Student: The target is an AraC effector-binding domain-containing protein from Dyadobacter: MQLKTIAPIHVFSFETVTTLRDLSRFVRVVVRQLYKDAIQNDLEITGPVYWVYKGADGNPDTPFTLTIALPVSQTEETITNSDFKLQTLPAFRCMSCIHEGEWSKLGDTYGGIISEILVKEPAMNGENREIYINMDFDHPERNITEVQIGLI

The starting design is a 69-residue minibinder: ELSISEETLLKFLLVLKERGYLSGYTEEELREYAKEYVEENEGYFAPLALFEAIAKRFDNPKIRRKFFR

The predicted pose of the binder on its target:
Amino acid sequence: MQLKTIAPIHVFSFETVTTLRDLSRFVRVVVRQLYKDAIQNDLEITGPVYWVYKGADGNPDTPFTLTIALPVSQTEETITNSDFKLQTLPAFRCMSCIHEGEWSKLGDTYGGIISEILVKEPAMNGENREIYINMDFDHPERNITEVQIGLI
Amino acid sequence: ELSISEETLLKFLLVLKERGYLSGYTEEELREYAKEYVEENEGYFAPLALFEAIAKRFDNPKIRRKFFR
Repeated sequence: MQLKTIAPIHVFSFETVTTLRDLSRFVRVVVRQLYKDAIQNDLEITGPVYWVYKGADGNPDTPFTLTIALPVSQTEETITNSDFKLQTLPAFRCMSCIHEGEWSKLGDTYGGIISEILVKEPAMNGENREIYINMDFDHPERNITEVQIGLI
Repeated sequence: ELSISEETLLKFLLVLKERGYLSGYTEEELREYAKEYVEENEGYFAPLALFEAIAKRFDNPKIRRKFFR
């Protein structure tokens, strides 16, 4: 567990309003298209993809904002042939933990972070981020995901 | 994805109890809540909303004051 403040990050991103029940429709497809469009537009990819959750409340049908974001170098270039947008994710104070292995067990990592938040008593801001450091659909035991719970 | 098992939620509730937030409740009562929560939300959760739900269900203003300023 680690308390962090993440500097602003320039990203090439997909953003939508969705529900927890519907998340599976974006898995694999959006990330693949982000990489493809970034390369076609000569964007310099600088890190692993982020999944950013704003306003989820645990109910599977409550709408919330999902951003799937690929870090890129800042650019003045105009993006063509893509519906994805450049933006800057703001500075982000968070409690962070590395999750090793299958994504089906991410709940255990989230549980560990909220227990640490209880001990250290910072207020949460309602935003969570997942950084997919290693994203292997064929060998899920090898995956590495950073989980960040946002703090005020 | 934002999901939590009954077992993991119970572990979290027992940490709360150990730290004095839920001292008036038995482990069996906390287990029943964990089961209800997971069933009602089909295993989905969100960290902030979980704290809100716990504070409301157990009428615990101490949790509310510390995490929802």

How does it sit on the target?

Tutor: Its first and third helices cover a hydrophobic patch formed by the target's Tyr110, Ile114, Leu118 and Met124. The binder's loop from Glu42 to Ala46 meets the target's Leu20, Arg21 and its loop from Ala56 to Pro60, while the fourth helix reaches the target's Glu121. All structures and outcomes here are computed predictions, not laboratory measurements. Each variant is compared with the template, the best design so far.

Student: Does the variant with isoleucine in place of Phe51 bind less well than the start?

Tutor: Yes, it is predicted to bind less well. In the third helix, Phe51 touches the target's Ile114, Leu118 and Met124. The smaller isoleucine misses Leu118, which may explain the cost in this setting.

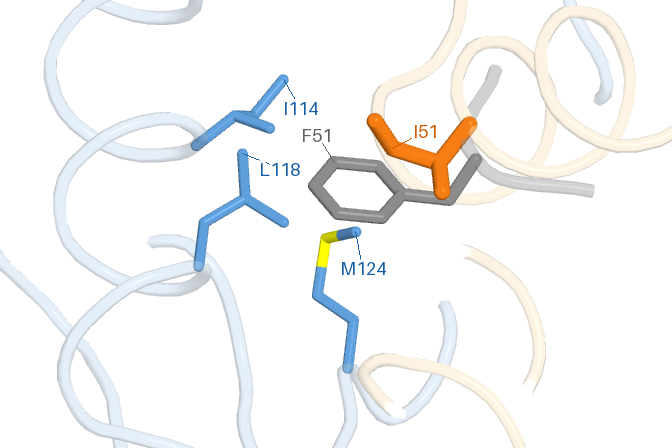
Isoleucine (orange) in place of Phe51 (gray), with the target's Ile114, Leu118 and Met124 in blue. Throughout, dashed lines are the polar contacts of just the one model drawn; only those that persist from model to model count as bonds in the text.

Student: Will the target be bound less tightly with glutamine in place of Ser3 and leucine in place of Pro47?

Tutor: Yes, far less tightly, by prediction. Ser3 only grazes the target, whereas Pro47 nestles among the target's Tyr110, Ile114, Asn128 and Ile149. Leucine may fit poorly there, but the variant cannot be placed reliably, and neither substitution is isolated.

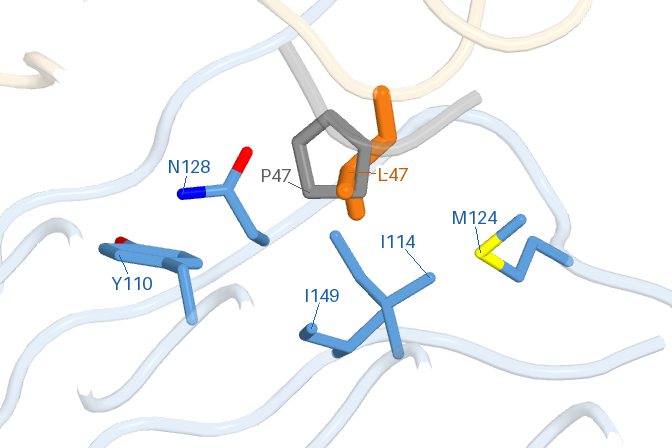
Leucine in place of Pro47, with the target's Tyr110, Ile114, Asn128 and Ile149.

Student: Does glycine in place of Ala49 reduce affinity?

Tutor: No, it raises predicted affinity, and this becomes the template. Ala49, in the third helix, rests against the target's Asp57, which glycine hardly reaches. The contacts alone don't explain the gain.

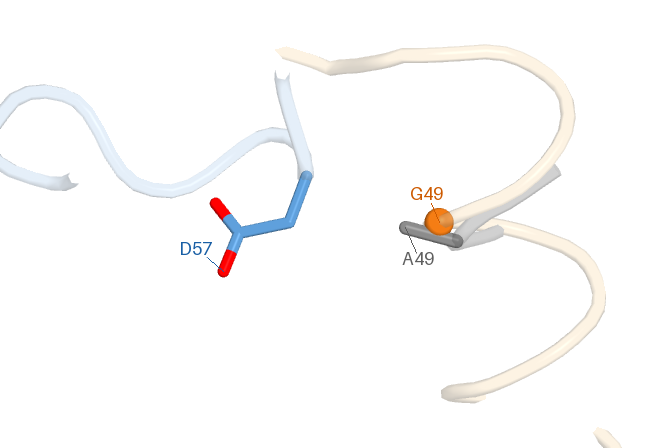
Glycine in place of Ala49, beside the target's Asp57.

Student: Does the variant with methionine in place of Tyr21 bind less well than the template?

Tutor: Yes, far less well in the prediction. Both loop residues touch the target's Leu118, but methionine has no hydroxyl to hydrogen-bond with the target's Glu121. That loss probably contributes, and the binder's Phe12 and Val15 also come away from Leu118.

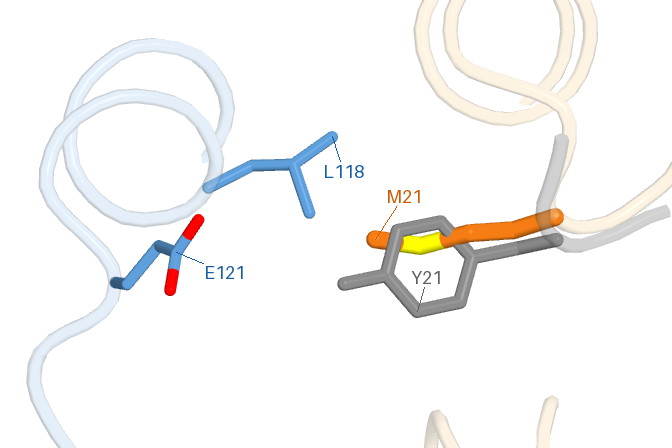
Methionine in place of Tyr21, with the target's Leu118 and Glu121.

Student: Will binding be looser with isoleucine in place of both Ser3 and Phe12?

Tutor: No, it is predicted to be tighter, and both are carried forward. Position 3 still just brushes the target's Gly107. In the first helix, Ile12 keeps the target's Ile114 but gives up Ser115 and Leu118, while the binder's Arg19 gains a salt bridge to the target's Glu121. The helix may settle better, though neither substitution can take sole credit.

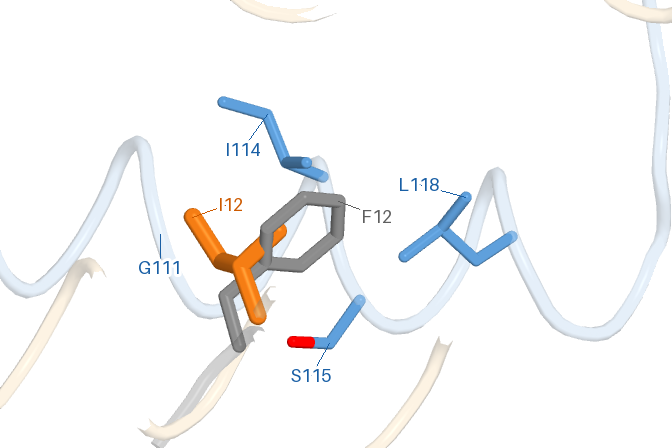
Isoleucine in place of Phe12, with the target's Gly111, Ile114, Ser115 and Leu118.

Student: Do phenylalanine in place of Asn41 and asparagine in place of Ala46 reduce affinity?

Tutor: Yes, they reduce computed affinity. Phe41 leans on the target's Asn59, previously only grazed, and Asn46 meets the target's Ala56 and Asp57 as alanine does. These contacts offer no clear cause.

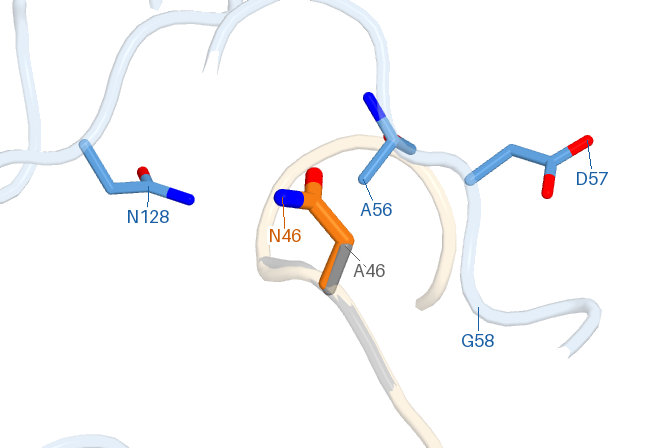
Asparagine in place of Ala46, near the target's Ala56 and Asp57.

Student: Does the variant with glutamate in place of Tyr44 bind less well?

Tutor: Yes, it is expected to bind far less well. The loop's Tyr44 lies against the target's Leu20, Arg21 and Pro60, whereas glutamate merely skims Gly58. The binder's Leu2 also loses the target's Leu20 and Tyr53. A carboxylate seems a poor replacement for a ring on this largely nonpolar surface.

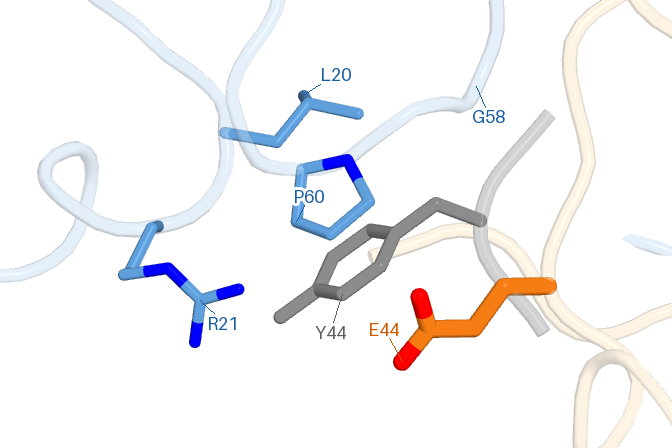
Glutamate in place of Tyr44, with the target's Leu20, Arg21, Gly58 and Pro60.

Student: Will the target be held less tightly with methionine in place of Glu1, tyrosine in place of Leu48 and isoleucine in place of Phe51?

Tutor: No, more tightly, as modelled, making this the template. In the third helix, Tyr48 adds the target's Asn125 to leucine's contacts with Met124 and Gly126. Met1 scarcely touches the target, and Ile51 here keeps phenylalanine's partners, including the target's Leu118. Since Ile51 alone fares worse, its companions probably compensate or alter its fit.

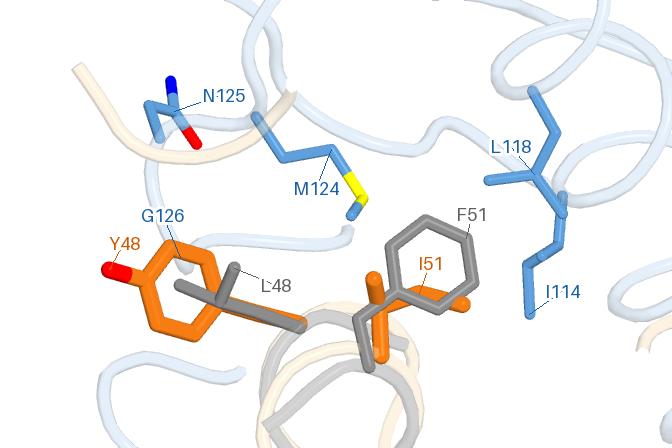
Isoleucine in place of Phe51 and tyrosine in place of Leu48, with the target's Leu118, Met124 and Asn125.

Student: Does affinity fall with phenylalanine in place of Thr8, alanine in place of Lys66 and tyrosine in place of Phe67?

Tutor: Yes, predicted affinity falls sharply. The first helix loses Thr8's hydrogen bond to the target's Asp108, and the fourth loses Lys66's salt bridge to the target's Glu121. Tyr67 gains a hydrogen bond to the target's Leu118 backbone but leaves Ile117. Any of these could contribute.

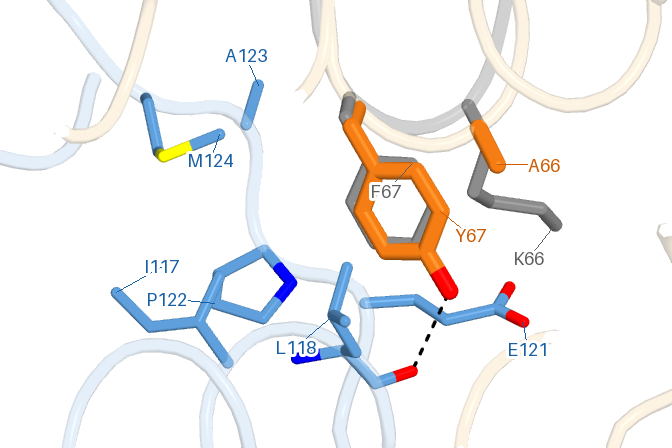
Tyrosine in place of Phe67 and alanine in place of Lys66, with the target's Ile117, Leu118 and Glu121.

Student: Does the variant with aspartate in place of Ile3, tyrosine in place of Leu16 and serine in place of Tyr48 bind less well?

Tutor: Yes, far less well, as computed. Positions 3 and 16 keep their partners, but serine is too short to cover the target's Met124 to Gly126. That is one plausible cause, alongside hydrogen bonds lost by the binder's Arg19 and Tyr21.

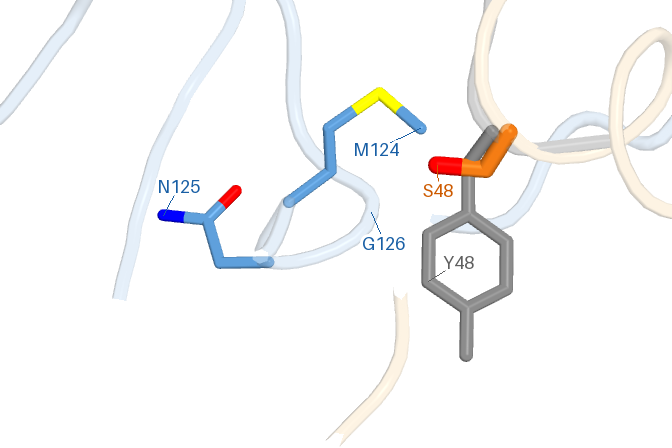
Serine in place of Tyr48, with the target's Met124, Asn125 and Gly126.

Student: Will binding be less tight with alanine in place of Ser23 and arginine in place of both Tyr48 and Lys66?

Tutor: No, it is predicted to be about equally tight, so the template stays. Position 23 has no lasting contact, and Arg66 preserves the salt bridge. Arg48 lies along the target's Met124 and Gly126 and hydrogen-bonds to Asn125's backbone, suggesting that another long side chain can serve.

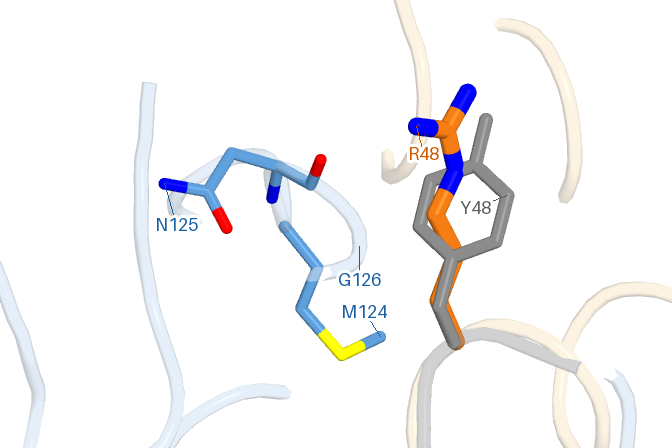
Arginine in place of Tyr48, with the target's Met124, Asn125 and Gly126.

Student: Do isoleucine in place of Glu42 and leucine in place of Ala46 lower affinity?

Tutor: Yes, they greatly lower modelled affinity. Ile42 forfeits the salt bridge to the target's Arg21. Leu46 trades the target's Asp57 for Leu20, Gly58 and Tyr110, so it touches more, but its bulk may displace the binder's loop.

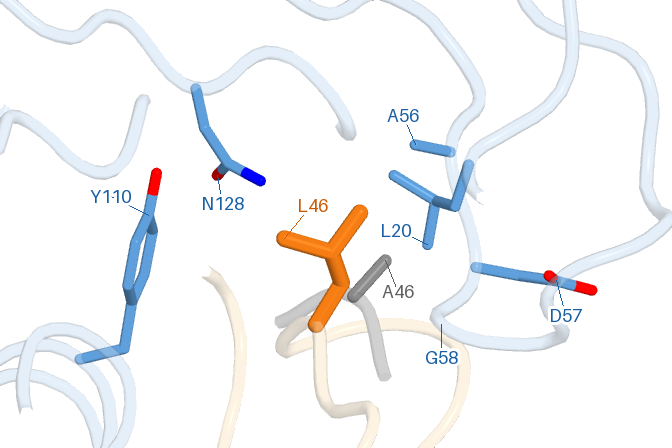
Leucine in place of Ala46, with the target's Leu20, Ala56, Asp57, Gly58 and Tyr110.

Student: Does the variant with phenylalanine in place of Tyr21, leucine in place of Asn41 and asparagine in place of Tyr44 bind less well?

Tutor: Yes, far less well by prediction, with no trustworthy arrangement to inspect. Asn41 is peripheral in the template, so the likelier causes are losing Tyr21's hydroxyl, which bonds to the target's Glu121, and losing Tyr44's ring.

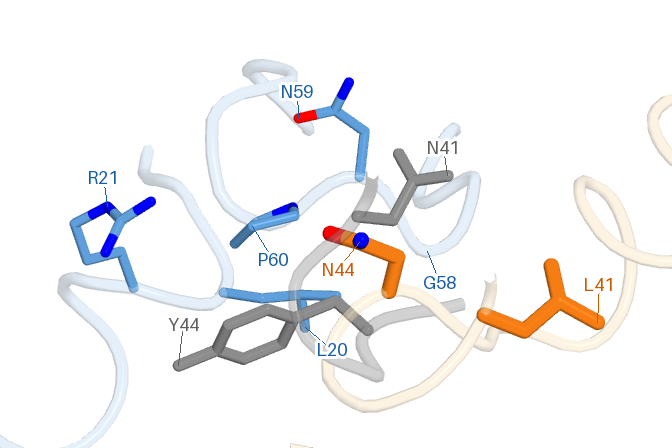
Asparagine in place of Tyr44 and leucine in place of Asn41, with the target's Leu20, Arg21 and Pro60.

Student: Will the target be bound less tightly with lysine in place of Glu42, glutamine in place of Gly49 and methionine in place of Arg69?

Tutor: Yes, much weaker binding is expected. Lys42 reverses the charge that pairs with the target's Arg21, and that contact vanishes. Gln49 presses on the target's Asp57, and Met69 largely leaves the target's Ala123. The broken salt bridge is again a suspect, though not isolated.

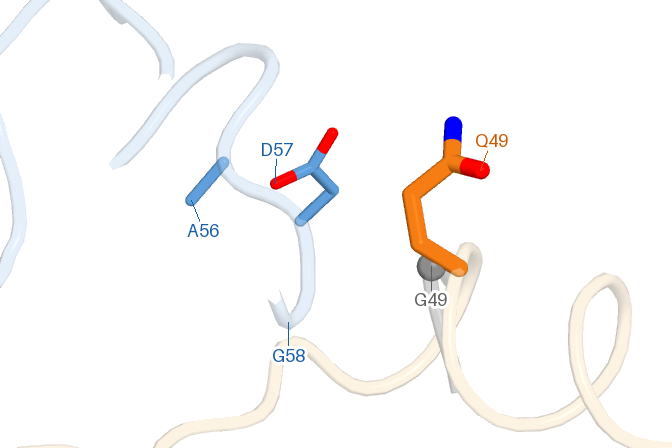
Glutamine in place of Gly49, with the target's Ala56, Asp57 and Gly58.

Student: Does valine in place of Lys66 reduce affinity?

Tutor: No, predicted affinity is about unchanged, and the template stays. Valine still touches the target's Glu121 without forming a salt bridge, so this charge pair appears dispensable.

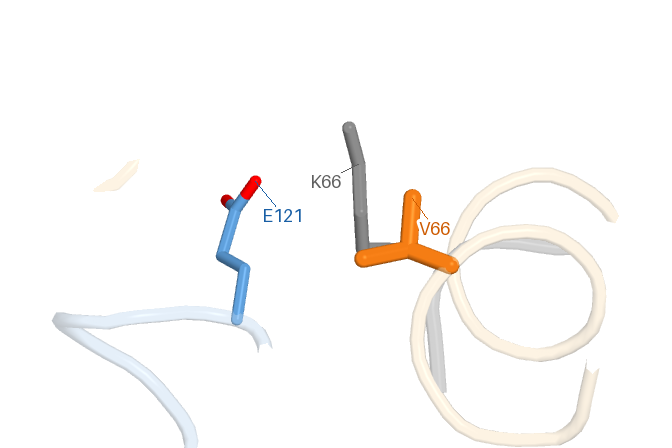
Valine in place of Lys66, beside the target's Glu121.

Student: Does the variant with isoleucine in place of Thr8, valine in place of Ala46 and serine in place of Gly49 bind less well?

Tutor: Yes, less well, as modelled. Ile8 cannot hydrogen-bond to the target's Asp108, Val46 loses the target's Asp57, and neighbouring Pro47 loses the target's Asn128. Ser49 gains a hydrogen bond to the target's Gly58 backbone, apparently without making up the difference.

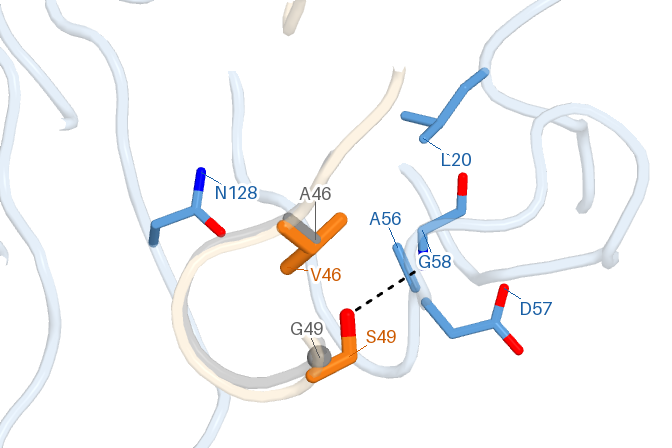
Valine in place of Ala46 and serine in place of Gly49, with the target's Ala56, Asp57, Gly58 and Asn128.

Student: Will binding loosen with isoleucine in place of Pro47 and alanine in place of Tyr48?

Tutor: Yes, it is predicted to loosen greatly. Ile47 keeps proline's partners and adds the target's Met124, but Ala48 abandons the target's Met124 to Gly126. Both that lost packing and the loss of proline's rigidity could matter.

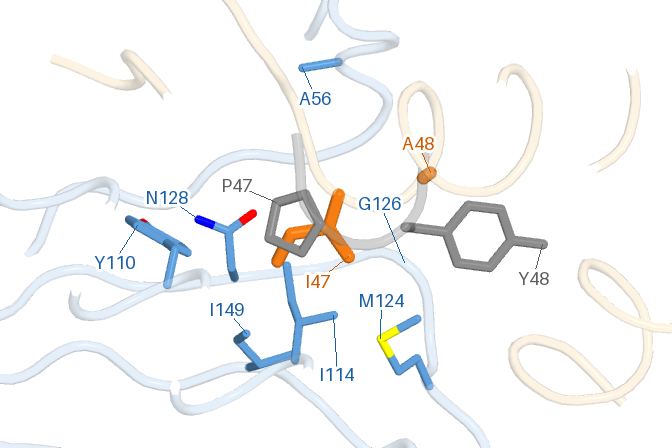
Isoleucine in place of Pro47 and alanine in place of Tyr48, with the target's Tyr110, Ile114, Met124 and Gly126.

Student: Do glutamine in place of Val15 and alanine in place of Lys66 reduce affinity?

Tutor: Yes, computed affinity drops. In the first helix, Gln15 keeps the target's Leu118 and adds hydrogen bonds to Ser115, while Ala66 nearly loses the target's Glu121. Burying a polar amide may cost more than its bonds repay, though alanine could share the blame.

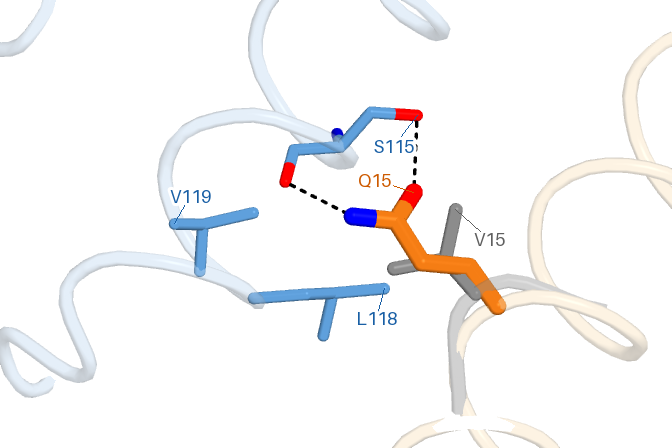
Glutamine in place of Val15, with the target's Ser115, Leu118 and Val119.

Student: Does the variant with histidine in place of Tyr44, threonine in place of Lys66 and leucine in place of Phe68 bind less well?

Tutor: No, it is predicted to bind better and becomes the template. His44 keeps a ring against the target's Leu20 and Pro60, though not Arg21, and the binder's Asn41 now rests on Pro60 too. Thr66 touches the target's Glu121 without a salt bridge, and position 68 stays marginal. The contacts don't single out a cause.

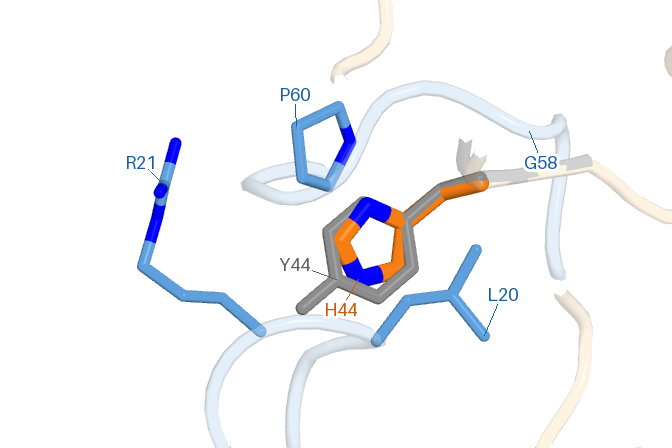
Histidine in place of Tyr44, with the target's Leu20, Arg21 and Pro60.

Student: Which design is best overall?

Tutor: That one, predicted to bind far better than the start. It carries Met1, Ile3, Ile12, His44, Tyr48, Gly49, Ile51, Thr66 and Leu68: MLIISEETLLKILLVLKERGYLSGYTEEELREYAKEYVEENEGHFAPYGLIEAIAKRFDNPKIRRTFLR

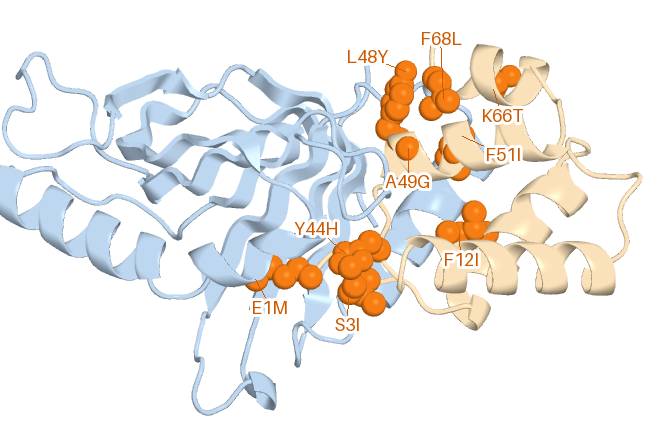
The final complex, with the target pale blue, the binder pale orange and side chains that differ from the start as orange spheres.

Student: What does this target want from a binder?

Tutor: The predictions favor nonpolar cover for the target's Tyr110, Ile114, Leu118 and Met124, supplied by the binder's Leu2, Ile12, Val15, Leu16, Phe45, Pro47, Ile51 and Phe67. They also favor a ring at binder position 44, a long side chain at 48, and small residues at 46 and 49. Around this core, they favor the binder's Tyr21 and Arg19 pairing with the target's Glu121, Glu42 with the target's Arg21, and Thr8 with the target's Asp108, while position 66 needs no charge.

They disfavor glutamate at 44 and removing Tyr21's hydrogen bond. With less certainty, because those substitutions come in groups, they also disfavor replacing Pro47, shortening residue 48, enlarging Ala46 or giving up the polar contacts of Thr8 and Glu42.